# Side-chain replacements in a nanobody against a Streptomyces nucleic acid-binding protein

The target is a nucleic acid-binding protein from Streptomyces.

Target sequence: MATYDFPEDLRAAQLRLHQTWAEYEALGRTLPWSVEPSEGWTAPKVLYSDGEPRSLPPSPGYTDVQKVEVARLRRELLELSAVVSTHPYWETVEVGKRVDQRMALKHVHELDADADRAEAA

Starting nanobody, numbered sequentially along the chain: QVQLQESGGGLVQAGGSLRLSCAASGGTIRNLGIAWFRQAPGKAREFAAGIDARNGNTDYEDSVKGRFTISRDNAKNTMYLQMNSLKPEDTAVYYCAATEWHSGDLFLLFIDLGYWGKGTQVTVSS

Computed backbone of the complex, before any changes:
């Protein structure tokens, strides 16, 4: 819809935030369901669930490497979020218009990623 | 628009305590994710503590766990950071930040903060 002329460092921070978030989600899909080791459990059989009963297999917990990597990504996400939200650019934007521009900034990487994927394909 | 103002900073000796306040105006904190960040000289601004004002769930950076306690008073529209056993490494400008509640997990609240205070200086002398 609207396009804005965001500063290059703000665009880069937002892109890095998006990339770091994707990395965090990808890591999360590889982790056991519990941080600490667990014997697991199976939810009681109940008639209200048509899907699979809830059960959790035994979990080895996170390895030390996984704990460190999760902590690193969380810290980076929080720092990048602060960089984006406290960027001096926002002082140039009328307060009532900041929400729209924040939303536009969050989507700027989607246009770039789609273009890059199309070029590479 | 929600506006946030920090207070309670100052100079304190190592081992001492301070309580920071973050008062909100122009809106209610009742449905917000609210956090304290801090920035030491020459360093990036880092997360210290956060609270979901709706249910009181909290999260803390490892370096402050057990020493800092975040809390809120929804009736006074104010959040607090109780800082005990302060160390020189805690010296920083402390910022209060907030976002409107989104659905999802607690961590997601703290990565989409849209409102920030101007900061309050905390200096811990050795």
């Amino acid at each position: 819809m609207a396009t804005y002329d965001f500063p290059e460092d703000l665009r880069a921070a937002q892109l890095r935030l998006h990339q770091t978030w994707a990395e965090y989600e990808a890591l999360g899909r590889t982790l056991p369901w519990s941080v600490e080791p667990s014997e697991g459990w199976t939810a009681p059989k109940v008639l209200y669930s048509d899907g699979e009963p809830r059960s959790l297999p035994p979990s080895p917990g996170y390895t030390d490497v996984q704990k460190v990597e999760v902590a690193r990504l969380r810290r980076e996400l929080l720092e990048l979020s602060a960089v984006v939200s406290t960027h001096p650019y926002w002082e140039t934007v009328e307060v009532g218009k900041r929400v729209d521009q924040r939303m536009a900034l969050k989507h700027v990487h989607e246009l770039d990623a789609d273009a890059d994927r199309a070029e590479a394909a | 628009q929600v506006q946030l103002q920090e207070s309670g900073g100052g100079l304190v000796q190592a081992g001492g305590s301070l309580r920071l306040s973050c008062a909100a105006s122009g809106g209610t904190i009742r449905n917000l994710g609210i956090a304290w960040f801090r920035q030491a000289p020459g360093k990036a601004r880092e997360f210290a503590a956060g609270i979901d004002a709706r249910n009181g769930n909290t999260d803390y950076e490892d370096s402050v766990k057990g020493r800092f306690t975040i809390s809120r008073d929804n009736a006074k529209n104010t959040m607090y950071l109780q800082m005990n056993s302060l160390k020189p490494e805690d010296t920083a400008v402390y910022y209060c930040a907030a976002t409107e509640w989104h659905s999802g997990d607690l961590f997601l609240l703290f990565i989409d903060l849209g409102y920030w205070g101007k900061g309050t200086q905390v200096t811990v002398s050795s």

All structures and outcomes here are computational predictions, and none comes from a binding experiment.

## The CDR3 and CDR2 loops

The first mutant is F107Q/D112E. In the binder's CDR3, Phe107 rests against target Tyr24, Arg74, Leu77 and Leu78, while Asp112 forms salt bridges with target Arg102 and Lys106. The pair is predicted to weaken binding, so the starting design remains the parent sequence. The mutant has no reliable placement on the target. Glutamine probably suits this largely nonpolar patch poorly, although its effect cannot be separated from that of the longer acid.

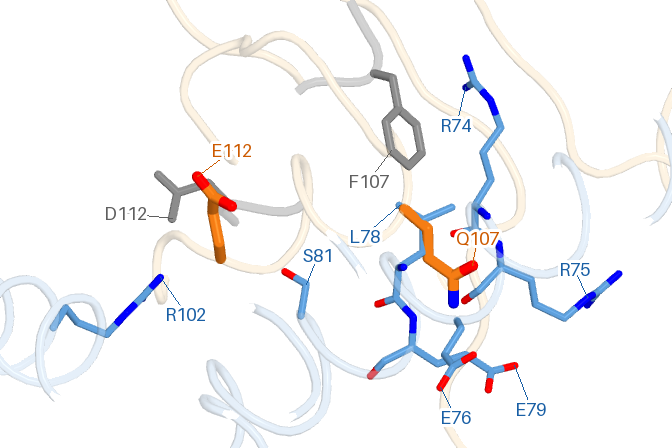
F107Q/D112E is overlaid on the parent pose near target Arg74, Leu78 and Arg102, with old side chains gray, new ones orange and target residues blue. Only one of the repeated predictions is pictured each time, with dashes for its possible hydrogen bonds; a bond that most other predictions lack is treated as absent in the text.

A53G/F110L changes binder Ala53 in CDR2, which has no stable target contact, and Phe110 in CDR3, which grazes target Leu78 and Ser81. This mutant is predicted to strengthen binding greatly and becomes the parent sequence. Gly53 also lacks a stable contact, and Leu110 only brushes target Leu78, so the contacts do not explain the gain. Either smaller residue might help the loops settle.

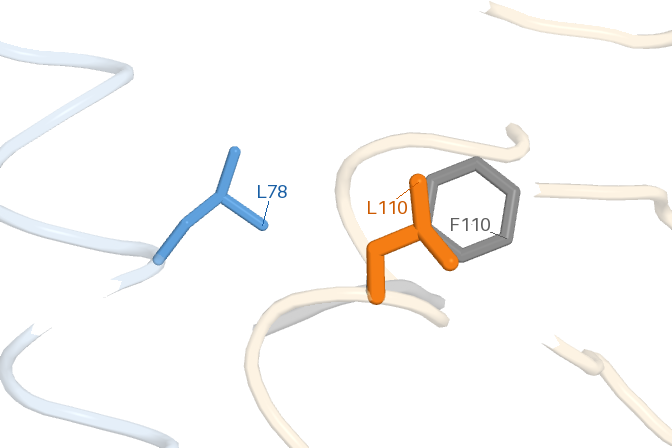
F110L is shown beside target Leu78.

## CDR3 along the target helices

In I111W/L113Y, two aliphatic binder residues become aromatic. Ile111 lies against target Trp21, Leu77 and Leu78 and makes a backbone hydrogen bond to Ser81, while binder Leu113 makes one to target Ser85. The replacements are predicted to weaken binding sharply and are dropped. No dependable pose emerges, possibly because the larger rings crowd a segment that runs close to the helix.

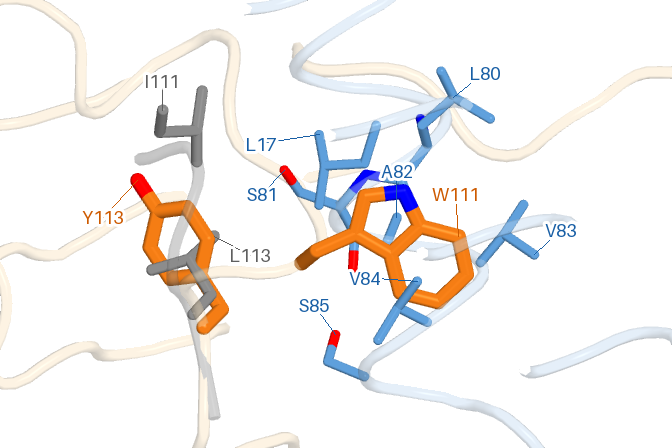
I111W/L113Y is overlaid on the parent pose near target Leu17, Ser81 and Ser85.

F107T/L108F alters binder Phe107, on the target patch around Tyr24 and Leu78, and binder Leu108, which touches target Trp21. Predicted binding is much weaker, and the parent sequence stands. The mutant cannot be placed with confidence. Threonine probably covers too little of the patch, and the added ring at 108 may also fit badly.

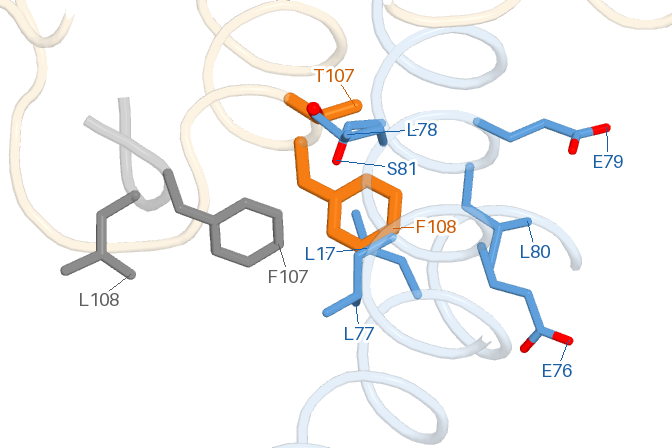
F107T/L108F is superimposed on the parent pose beside target Leu17, Leu77 and Leu78.

L110I/G114M involves two marginal contacts, binder Leu110 with target Leu78 and binder Gly114 with target Arg102. The combination is predicted to weaken binding and is not kept. Both new side chains engage, Ile110 with target Leu78 and Met114 with target Val99 and Arg102. However, framework Phe37 and Ala44 lose their respective contacts with target Leu78 and Glu79, and binder Leu113 loses its hydrogen bond to target Ser85. The local gains may come at the cost of shifting the nanobody.

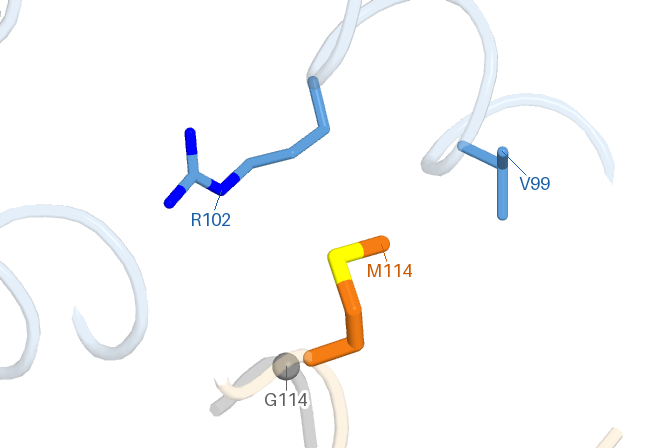
G114M is shown with target Val99 and Arg102.

F107M/I111Y replaces binder Phe107 and Ile111, which share target Leu77 and Leu78 as packing partners. A large loss of binding strength is predicted, leaving the parent sequence unchanged. The bound arrangement is uncertain. Methionine lacks the flat ring and tyrosine is bulkier than isoleucine, so shape may matter at one or both sites.

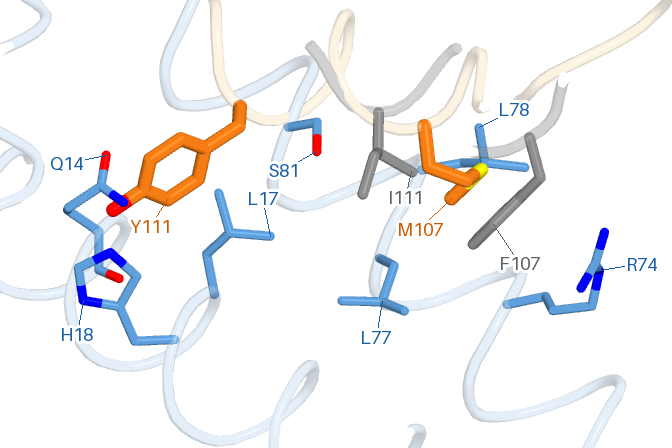
F107M/I111Y is laid onto the parent pose near target Arg74, Leu77, Leu78 and Ser81.

F107I/L110F removes the binder ring that meets target Tyr24, Arg74, Leu77 and Leu78, and restores phenylalanine where binder Leu110 skims target Leu78. It is predicted to weaken binding greatly and is set aside. Ile107 loses target Leu77 but keeps the other partners, while Phe110 presses against target Leu78 and makes a backbone hydrogen bond to Ser81. Poorer coverage at 107, renewed bulk at 110, or both may outweigh these additions.

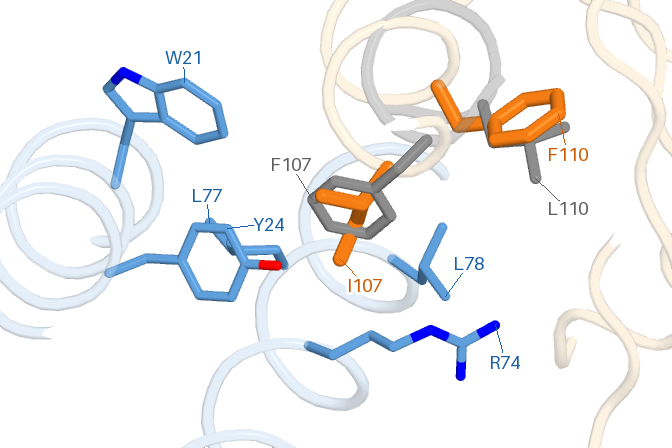
F107I/L110F is shown among target Trp21, Tyr24, Arg74, Leu77 and Leu78.

F107L/I111V shrinks both binder side chains that cover target Leu77 and Leu78. Binding is predicted to weaken, so neither replacement is retained. Leu107 trades target Leu77 for Trp21, and Val111 loses target Leu78 while keeping its other contacts. The hydrogen bond from binder Leu113 to target Ser85 also disappears. The smaller pair seems to fill this surface less completely.

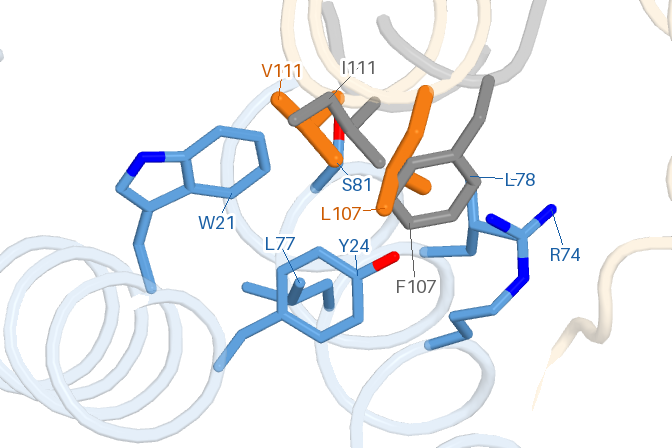
F107L/I111V appears with target Trp21, Tyr24, Leu77, Leu78 and Ser81.

I111E/G114S changes binder Ile111, seated on target Trp21, Leu77 and Leu78, and binder Gly114, at the edge of target Arg102. These replacements are predicted to weaken binding severely and are discarded. No trustworthy pose is found. The likeliest cost is burying a carboxylate among nonpolar side chains, though serine could also restrict the loop.

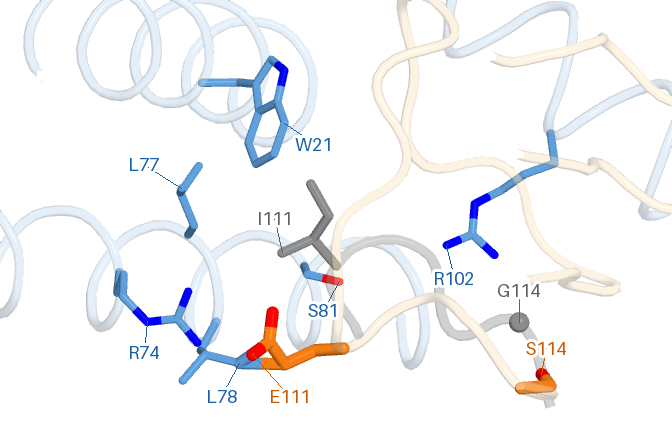
I111E/G114S is shown near target Trp21, Leu77, Leu78 and Arg102.

In L108K/I111L, binder Leu108, which contacts target Trp21, takes on a charge, and Ile111, on the adjoining nonpolar surface, becomes its isomer. The mutant is predicted to strengthen binding, and both replacements enter the parent sequence. Leu111 keeps target Trp21, Leu77 and Leu78 and the backbone hydrogen bond to Ser81, whereas Lys108 has no persistent contact in this model. Leucine's branching may fit better, or lysine may suit a partly exposed site, but the contacts do not settle the cause.

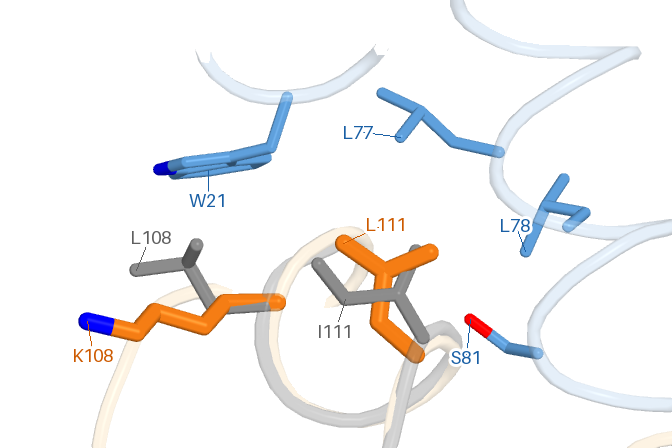
L108K/I111L is shown with target Trp21, Leu77, Leu78 and Ser81.

## The nonpolar patch and the basic residues Arg102 and Lys106 of the target

F107I/D112E changes binder Phe107, still on the patch around target Leu77, and Asp112, whose salt bridge is now with target Lys106 alone. Much weaker binding is predicted, and the parent sequence is kept. Without a credible pose the cause is uncertain. Glutamate preserves the charge, which points to its extra length or to the missing ring at 107.

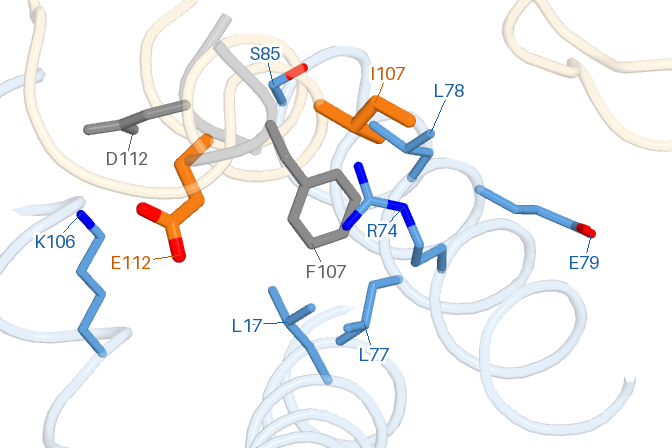
F107I/D112E is overlaid on the parent pose near target Arg74, Leu77, Leu78 and Lys106.

E100I/F107Y replaces binder Glu100, in glancing contact with target Arg102, and adds a hydroxyl to the binder ring beside target Tyr24 and Leu77. Together they are predicted to weaken binding and are not carried forward. Ile100 packs against target Val99 and Arg102, and binder Leu110 gains a backbone hydrogen bond to target Ser81, but Tyr107 retains only target Arg74 and Leu78. Binder Ala44, Arg45 and Leu111 also lose target Glu79, Thr86 and Leu78, respectively. Either replacement may tilt the nanobody away from these partners.

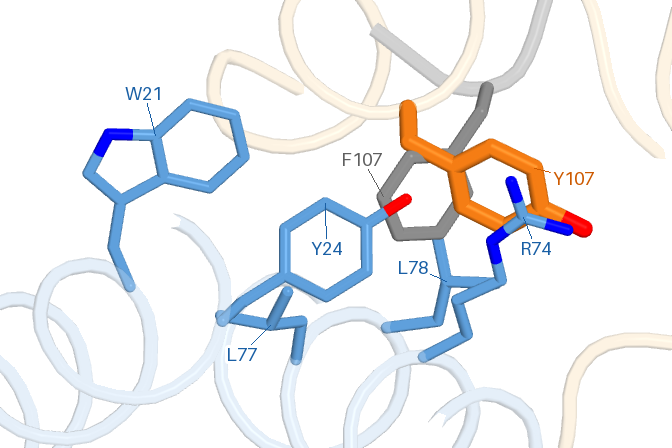
F107Y is shown among target Trp21, Tyr24, Arg74, Leu77 and Leu78.

F107E/L110I puts an acid where binder Phe107 meets target Tyr24, Arg74, Leu77 and Leu78, and alters binder Leu110, which lightly touches target Leu78. Predicted binding falls steeply, so the parent sequence stays. The mutant has no well-defined pose. Despite the nearby arginine, the site probably needs a nonpolar face more than a negative charge, and Ile110 may add to the penalty.

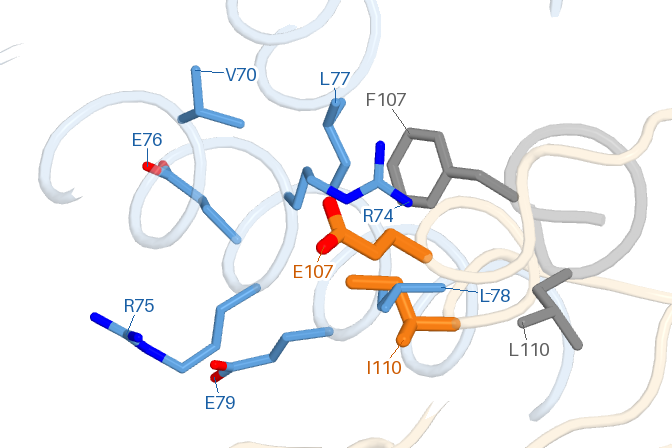
F107E/L110I is laid onto the parent pose beside target Arg74, Arg75, Leu77 and Leu78.

G33V/D112Q enlarges binder Gly33 in CDR1, which has no stable target contact, and neutralizes Asp112, the partner of target Lys106. The pair is predicted to strengthen binding and joins the parent sequence. Neither new residue contacts the target consistently, but binder Leu111 now packs against target Ser81. The salt bridge thus appears dispensable here. Valine might support the loop conformation, or glutamine might cost less to desolvate.

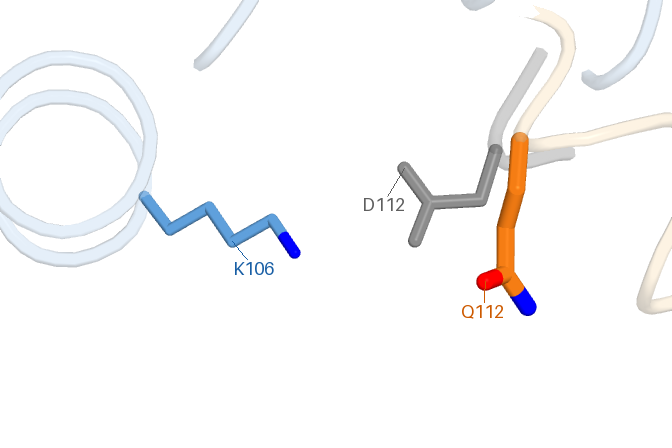
D112Q is shown beside target Lys106.

## Binder positions 110 to 113

L110F/L113A enlarges binder Leu110, at the margin of target Leu78, and trims Leu113, which has the backbone hydrogen bond to target Ser85. The mutant is predicted to weaken binding greatly and is dropped. Its position on the target is unresolved. Alanine retains the backbone groups, so lost support from the leucine side chain or crowding at 110 is a plausible cause.

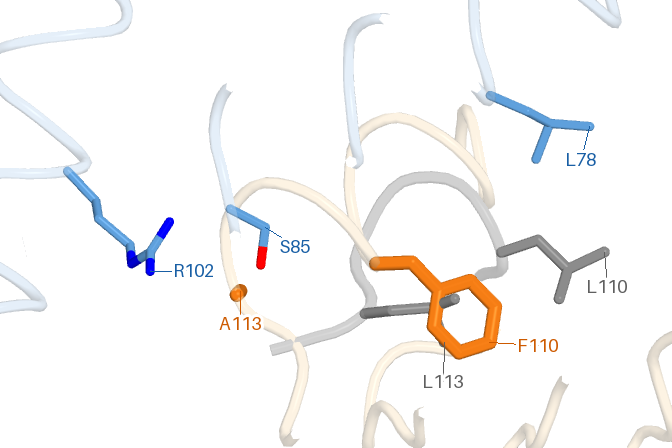
L110F/L113A is overlaid on the parent pose near target Leu78, Ser85 and Arg102.

L110F/L111D pairs the same enlargement beside target Leu78 with an acid in place of binder Leu111, which contacts target Trp21, Leu77, Leu78 and Ser81. Binding is expected to be far weaker, and the parent sequence is unchanged. No convincing complex results. Aspartate probably removes nonpolar packing and buries a charge, with Phe110 possibly contributing.

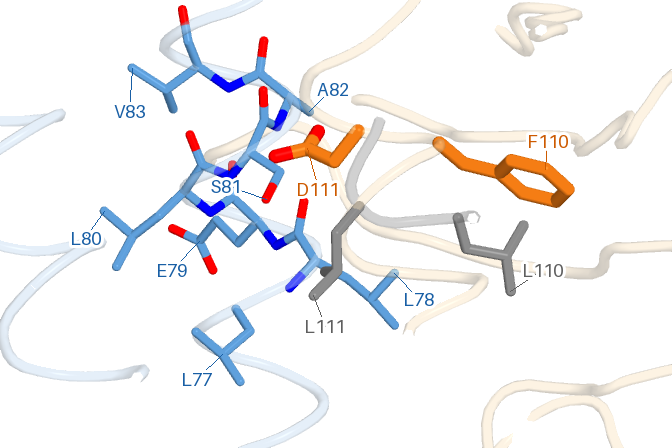
L110F/L111D is superimposed on the parent pose along target Leu77, Leu78, Ser81 and Ala82.

## The whole interface

The best design carries G33V/A53G/L108K/F110L/I111L/D112Q. It is predicted to bind far more strongly than the starting nanobody, and its interface is modelled with confidence.

Final sequence: QVQLQESGGGLVQAGGSLRLSCAASGGTIRNLVIAWFRQAPGKAREFAAGIDGRNGNTDYEDSVKGRFTISRDNAKNTMYLQMNSLKPEDTAVYYCAATEWHSGDLFKLLLQLGYWGKGTQVTVSS

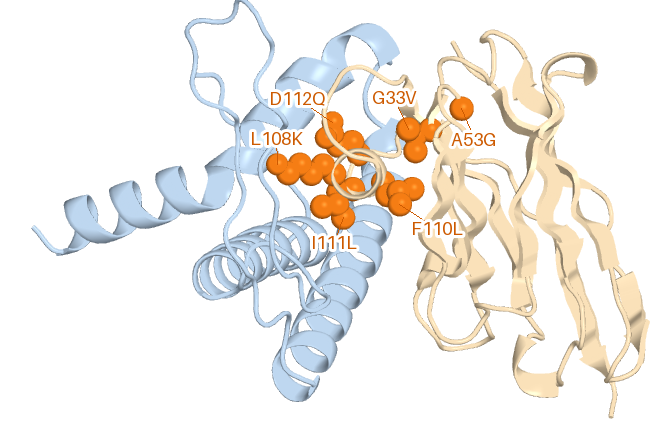
The final complex is shown with the target pale blue, the binder pale orange and the side chains that differ from the start as orange spheres.

The predictions favor a binder that covers target Trp21, Tyr24, Arg74, Leu77 and Leu78 with closely fitted nonpolar side chains: phenylalanine at binder position 107 and a medium aliphatic residue, leucine in the best design, at 111. They also favor leucine at 110 and at 113, where the backbone hydrogen bond to target Ser85 persists. Binder position 108 accepts lysine, which rests on target Trp21 in the final model, and 112 need not be acidic.

Unchanged residues complete the modelled interface. Framework Phe37, Ala44, Arg45 and Phe47 meet target Ala82, Glu79, Thr86 and Leu78, respectively, and binder Trp116 covers target Ala82 and Thr86 while hydrogen bonding to Ser85. Binder Asp59 and Glu61 form salt bridges with target Arg74 and Arg75.

The predictions disfavor replacing binder Phe107, placing acids or aromatic rings at 111, restoring phenylalanine at 110, and gaining contact with target Val99 and Arg102 at the expense of framework packing. Because every mutant carries two replacements, these preferences for individual positions remain inferences.